Interviewer: The target is a DUF4387 domain-containing protein from Actinomycetes.

Target sequence: MPNTLPLRQVATKIRSKNAGPFWITIDLFFSTDEAYATTVRSGAITRQLVADLYGVDHSHIKLFELPDIRAIKVSYPRVTSQGSIHDRDIHAAQQYIPLLDIAITQPDPEAPDL

Starting minibinder: SLQEYYAREIKRHAREADKYAKRAKRTGKVDELIETAINVLEVAKYFRKAGLDKAHIDARALLFDVVDEAGADEEVLNR

In silico complex, binder last:
């Protein structure tokens, strides 16, 4: 059976915010190279996942995998048609929540010592 | 030593980041924020290499704050 952990347990910090008036960005920060590499290798964090979760066009999503600083940055356009009266998160402070429980496949442990 | 090299690079890029940040405040030009972010990125890379974990964490957050302010994620992060 594949062993998985939720993203909230693999990433050290997850935040979302406005990036100017037209973009929302979600930042995933990892404390180790192993946590970063495991997350990228799992293939769990993709443009298509973000498109499906947030109702945005795949072609409008920016995904940055930054191994040198152990971070993933995802940016997508603010949906203005849902703006004034239906915008539950004006400051984009809660946009990361749908990602928290995304399953990240863990590597198999090494064989035990005999 | 390798640690002395990392320390010199951190100091150099931090000085450049400070210079461009002051220019950005004075001039309001986005290009100065882009140069700030480029240097903060290098600082973050060298903090990681040097094993300075707290400083590395702080530099990443600062990098993304500056990049977001400048609207320059592709210009800085696709390097």
């Amino acid at each position: 059976m594949p062993n998985t952990l939720p993203l909230r347990q693999v990433a050290t910090k997850i935040r979302s915010k406005n990036a100017g008036p037209f973009w929302i960005t979600i930042d995933l920060f990892f404390s180790t190279d192993e946590a970063y590499a495991t997350t990228v290798r799992s293939g769990a964090i993709t443009r298509q996942l973000v498109a499906d979760l947030y109702g945005v066009d795949h072609s409008h999503i920016k995904l940055f995998e930054l191994p040198d600083i152990r971070a993933i940055k995802v940016s997508y356009p603010r949906v203005t048609s849902q703006g004034s009266i239906h915008d539950r998160d004006i400051h984009a402070a809660q946009q990361y929540i749908p990602l928290l429980d995304i399953a990240i496949t863990q590597p198999d442990p090494e064989a035990p010592d005999l | 030593s390798l640690q002395e090299y990392y320390a010199r690079e951190i100091k150099r890029h931090a000085r450049e980041a400070d210079k461009y940040a002051k220019r950005a405040k004075r001039t309001g030009k986005v290009d100065e924020l882009i140069e700030t972010a480029i240097n903060v990125l290098e600082v973050a890379k060298y903090f990681r290499k040097a094993g300075l974990d707290k400083a590395h964490i702080d530099a990443r957050a600062l990098l993304f704050d500056v990049v977001d302010e400048a609207g320059a994620d592709e210009e800085v992060l696709n390097r």

Designer: Every structure and outcome here comes from prediction, not measurement.

Interviewer: What does Arg60Tyr do in the binder's third helix?

Designer: It is predicted to diminish binding, so the starting design remains the template, our running best. Tyrosine still rests on target Phe29 and Ile69 but loses arginine's hydrogen bonds to the target backbone. Binder Ile57 and Asp58 gain contacts while Leu41 and Lys45 lose theirs, suggesting that the ring shifts the binder.

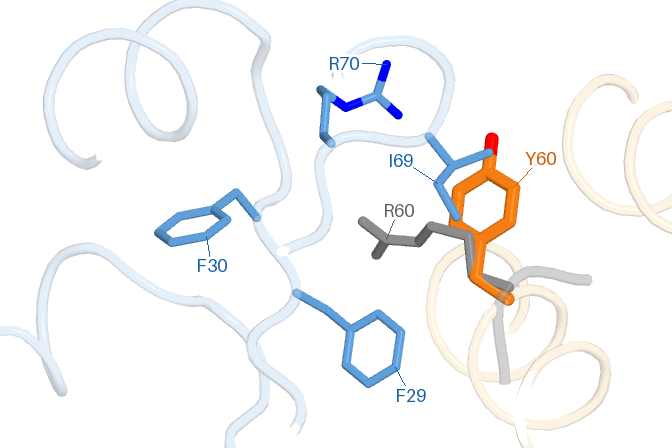
Arg60Tyr is shown with the old side chain gray, the new one orange, and target Phe29, Phe30, Ile69 and Arg70 blue. Dashes in these pictures mark polar contacts in a single prediction; some don't hold up in repeat predictions, and the text doesn't count them.

Interviewer: And Asn78Ile, in the fourth helix?

Designer: Predicted binding is much weaker. Either residue touches target Phe64, but binder Asp73 loses its hold on target Lys62 and Phe64. New contacts from binder Ala72 and Glu74 apparently do not compensate.

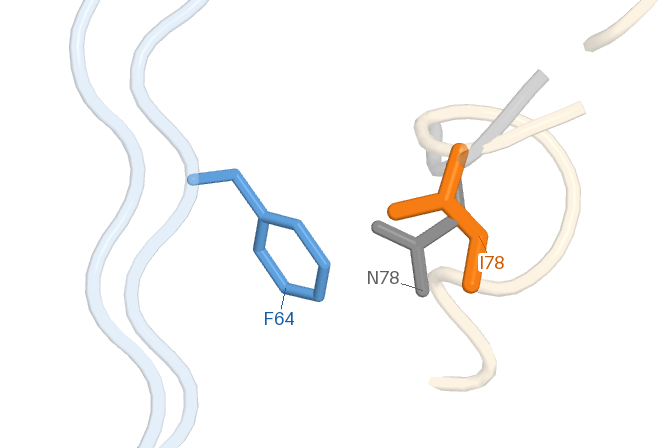
Asn78Ile is shown with target Phe64.

Interviewer: What about its neighbor, Leu77Ile?

Designer: It underperforms badly in silico. Isoleucine keeps leucine's contacts with target Phe64 and Leu66 but misses Lys73, perhaps because branching nearer the backbone changes its reach.

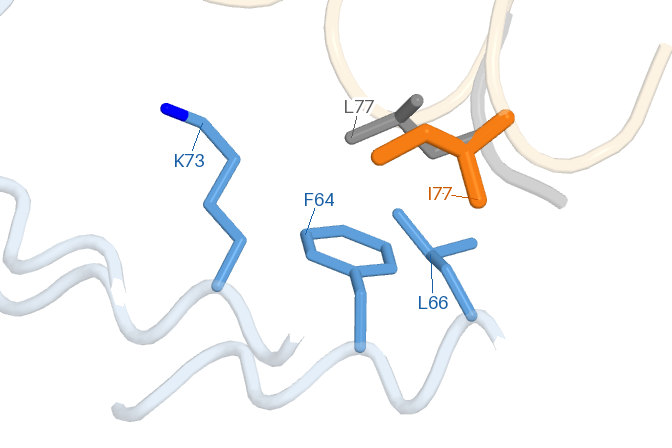
Leu77Ile appears with target Phe64, Leu66 and Lys73.

Interviewer: How does Asp68Ile fare in the binder's third helix?

Designer: Predicted binding is far weaker, and the binder cannot be placed reliably. The aspartate forms salt bridges with target Lys17 and Lys73, which an uncharged isoleucine cannot supply.

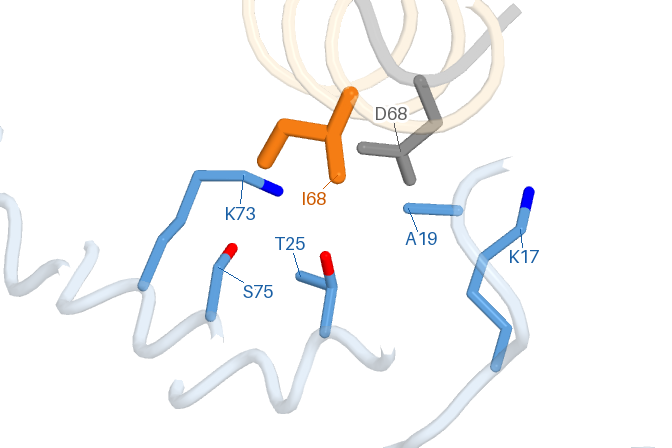
Asp68Ile is shown near target Lys17, Ala19 and Lys73.

Interviewer: The next step is Asp31Ser, in the second helix.

Designer: This is predicted to boost binding and becomes the template. Neither residue steadily touches the target, and binder Glu74 loses its packing against target Lys62, so the contacts do not explain the gain.

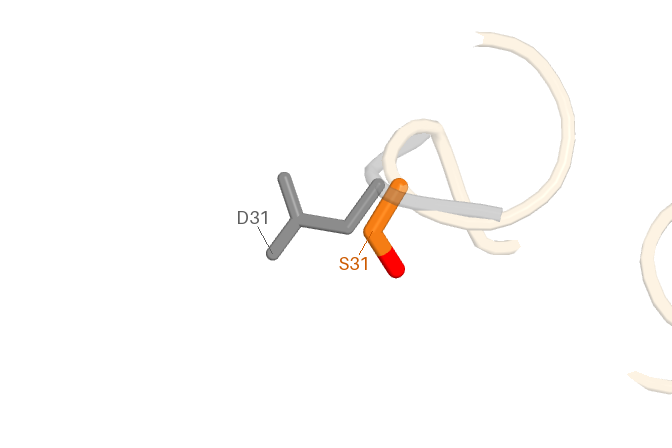
Asp31Ser is shown with no target residue close enough to draw.

Interviewer: What happens with Leu63Gln, in the third helix?

Designer: It greatly underperforms the new template in silico, with no dependable bound arrangement. Leucine only grazes target Ile69, so its role may be to support the binder's own fold, where polar glutamine could fit poorly.

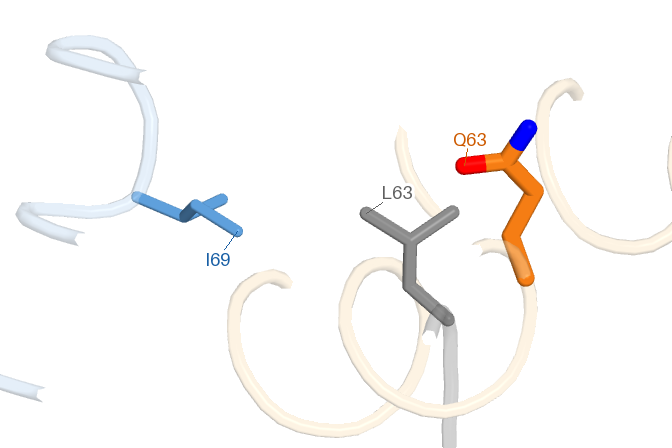
Leu63Gln appears beside target Ile69.

Interviewer: Back at binder position 68, what about Asp68Arg?

Designer: It is predicted to diminish binding sharply, and the binder's placement becomes uncertain. A positive side chain replaces the acid paired with target Lys17 and Lys73, probably turning attraction into repulsion.

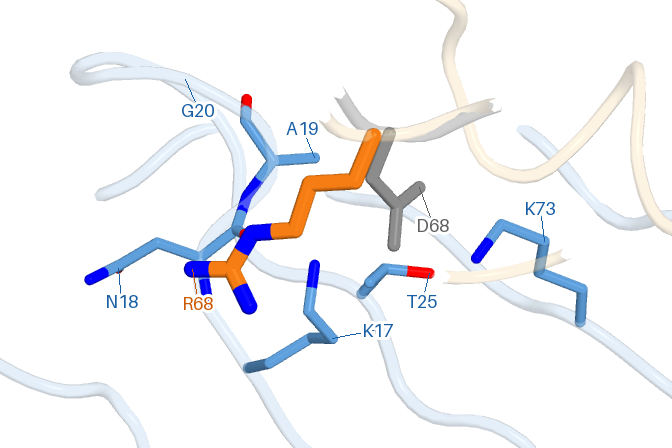
Asp68Arg is laid onto the earlier design's pose, near target Lys17, Ala19 and Lys73.

Interviewer: And Ala61Trp, on the same helix?

Designer: Predicted binding is much weaker, without a trustworthy pose. Alanine lies close enough for a backbone hydrogen bond with target Arg15, so there is probably too little room for tryptophan.

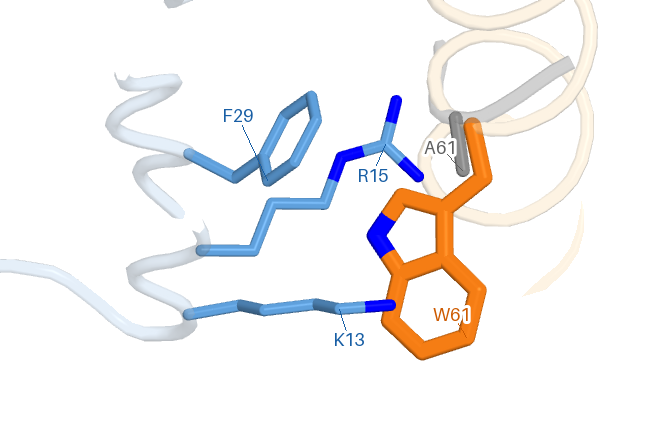
Ala61Trp is laid onto the earlier design's pose, beside target Lys13, Arg15 and Phe29.

Interviewer: What does Asp73Tyr do in the fourth helix?

Designer: It underperforms by a wide margin in silico. Tyrosine keeps contact with target Phe64 and reaches target Lys73, but gives up the salt bridge to target Lys62, a likely cost. Binder Leu77 and His56 also lose contacts.

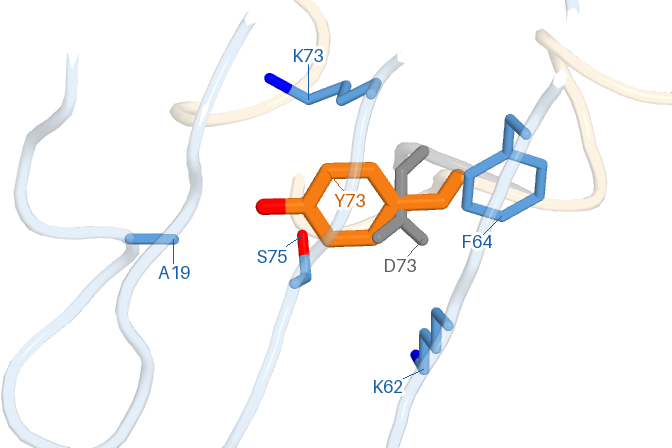
Asp73Tyr is shown with target Lys62, Phe64 and Lys73.

Interviewer: How about Asp68Phe on the binder?

Designer: Predicted binding is far weaker, and no reliable complex emerges. Branched, positive and aromatic replacements all fare poorly here, which points to a need for negative charge beside the target's lysines.

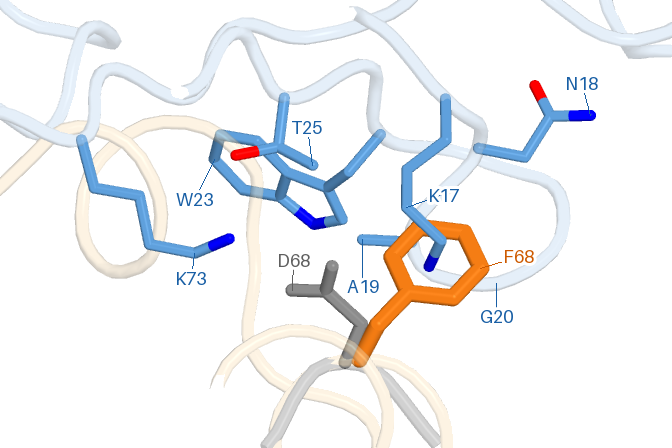
Asp68Phe is laid onto the earlier design's pose, near target Lys17, Trp23 and Lys73.

Interviewer: What comes of Arg60Thr?

Designer: It outperforms in silico and joins Ser31 in the template. Threonine lacks arginine's hydrogen bonds to the target backbone but still sits against target Phe29 and Ile69. Target Arg70 gains a salt bridge with binder Asp53, plus packing and a hydrogen bond with binder His56. A small, neutral side chain may leave room for those partners to meet.

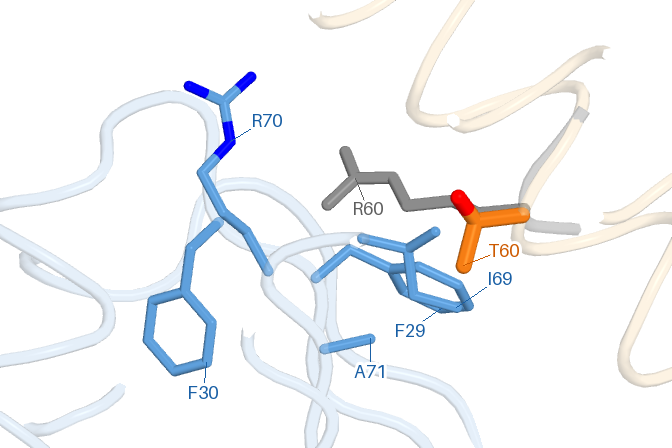
Arg60Thr appears with target Phe29, Ile69 and Arg70.

Interviewer: And Glu74Lys, in the fourth helix?

Designer: Predicted binding is essentially unchanged, and the template keeps glutamate. Both residues lie against target Lys62 and Phe64, suggesting that packing matters more than charge here. Binder Leu77 loses touch with target Lys73 without evident cost, so that loss alone may not explain Leu77Ile.

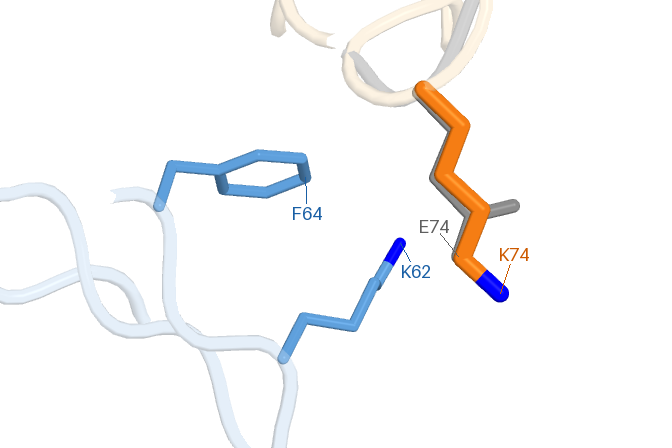
Glu74Lys is shown beside target Lys62 and Phe64.

Interviewer: What about Phe64Asp, in the binder's third helix?

Designer: It is predicted to diminish binding greatly. The ring nestles among target Asp27, Phe29, Leu66, Ile69, Ala71 and Lys73. Aspartate forms salt bridges with target Arg15 and Lys73, but these apparently cannot offset the lost packing and the like charge of nearby target Asp27.

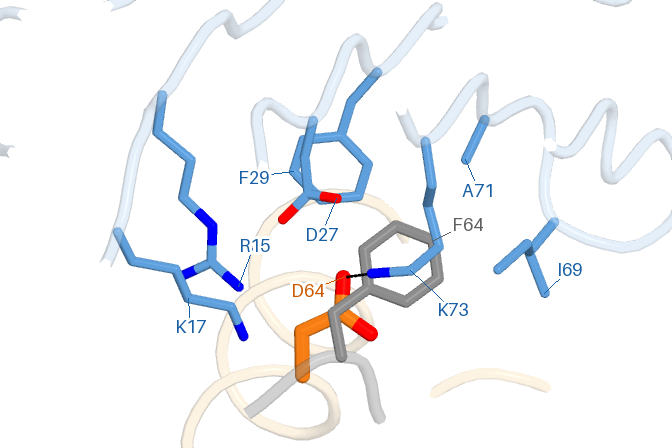
Phe64Asp appears among target Arg15, Asp27, Phe29 and Lys73.

Interviewer: How does Thr60Phe compare with the template?

Designer: Predicted binding is much weaker. The ring still touches target Phe29 and Ile69, and binder Asp58 gains a salt bridge. However, binder Leu41 leaves target Ile69, and binder Arg48 loses its bonds to target Asp33 and Asp68. As with tyrosine, aromatic bulk seems to dislodge the second helix.

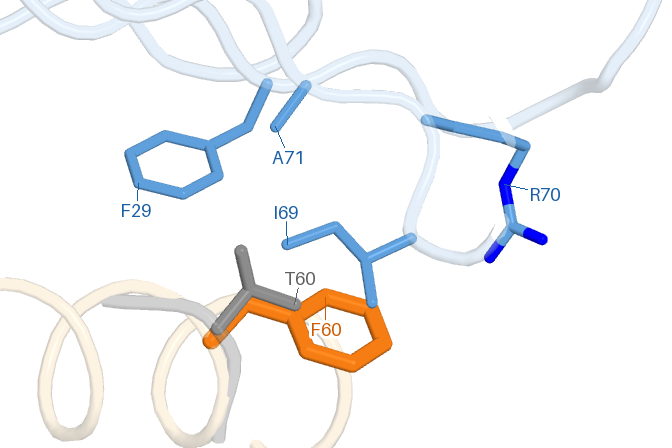
Thr60Phe is shown with target Phe29, Ile69 and Arg70.

Interviewer: And Phe64Tyr on the binder?

Designer: It underperforms in silico. Tyrosine retains most of the ring's contacts but loses target Ile69, while binder Ile57 parts from target Lys13. Accommodating the hydroxyl may push the ring out of position.

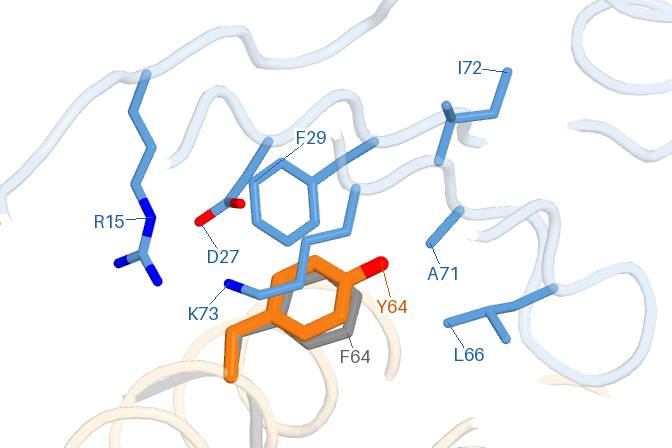
Phe64Tyr appears among target Asp27, Phe29, Leu66 and Lys73.

Interviewer: What does Leu41Pro do in the second helix?

Designer: This replacement is predicted to diminish binding severely. Leucine's contact with target Ile69 disappears, and binder Arg48 and His56 lose contacts with the same target loop. Proline lacks a backbone hydrogen-bond donor and probably distorts the helix.

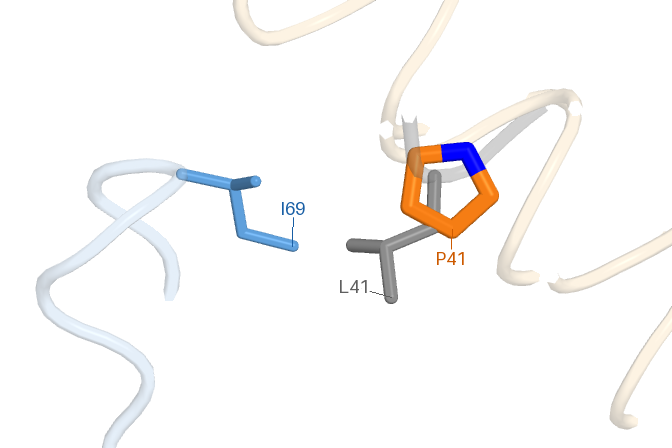
Leu41Pro is shown with target Ile69.

Interviewer: And His56Ile, in the third helix?

Designer: It performs about the same in silico, so histidine stays. Isoleucine still touches target Ile69 but drops the hydrogen bonds to that residue and target Arg70. Binder Arg48 and Phe64 also lose contacts, while new packing between binder Ala44 and target Ile69 may partly compensate.

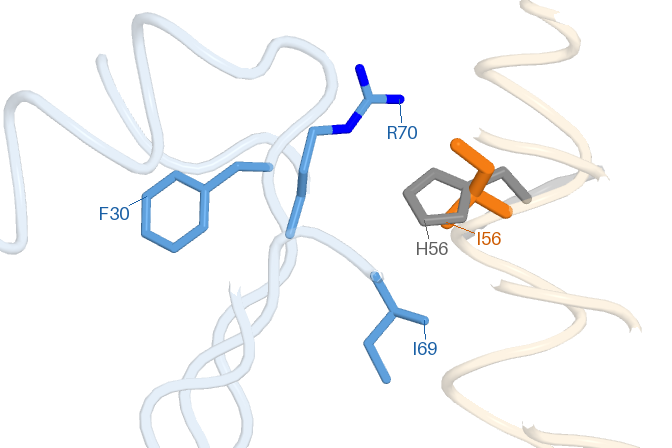
His56Ile appears with target Phe30, Ile69 and Arg70.

Interviewer: Which design ranks best overall?

Designer: The template carrying Asp31Ser and Arg60Thr, whose predicted binding is far stronger than the starting design's.

Its sequence: SLQEYYAREIKRHAREADKYAKRAKRTGKVSELIETAINVLEVAKYFRKAGLDKAHIDATALLFDVVDEAGADEEVLNR

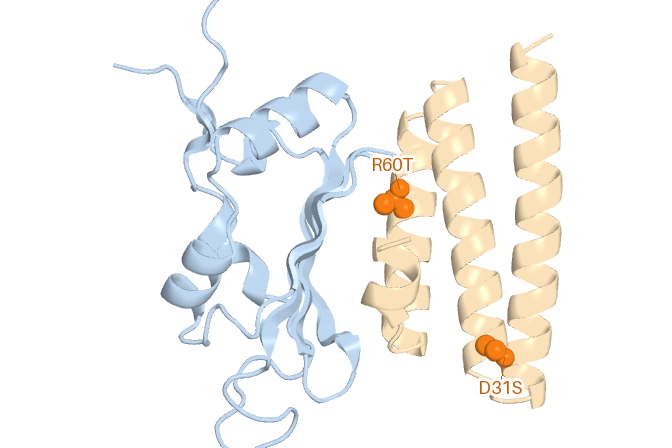
The final complex shows the target pale blue and the binder pale orange, with Asp31Ser and Arg60Thr as orange spheres.

Interviewer: What does this target want from a binder?

Designer: The predictions favor a hydrophobic center bordered by matched charges. Binder Phe64 covers the target's strands around Phe29, binder Leu77 meets target Phe64 and Leu66, and binder Leu41 rests on the target loop at Ile69. Around them, binder Asp68 pairs with target Lys17 and Lys73, and binder Asp73 with target Lys62.

They also favor small residues at binder positions 60 and 61, threonine and alanine, along with Ser31, Leu63 and Asn78 for less clear reasons. Binder positions 56 and 74 tolerate the replacements tried. The predictions argue against aromatic bulk at 60 or 61, an acid or hydroxyl at 64, isoleucine at 77 or 78, proline at 41, and removing the acids at 68 or 73.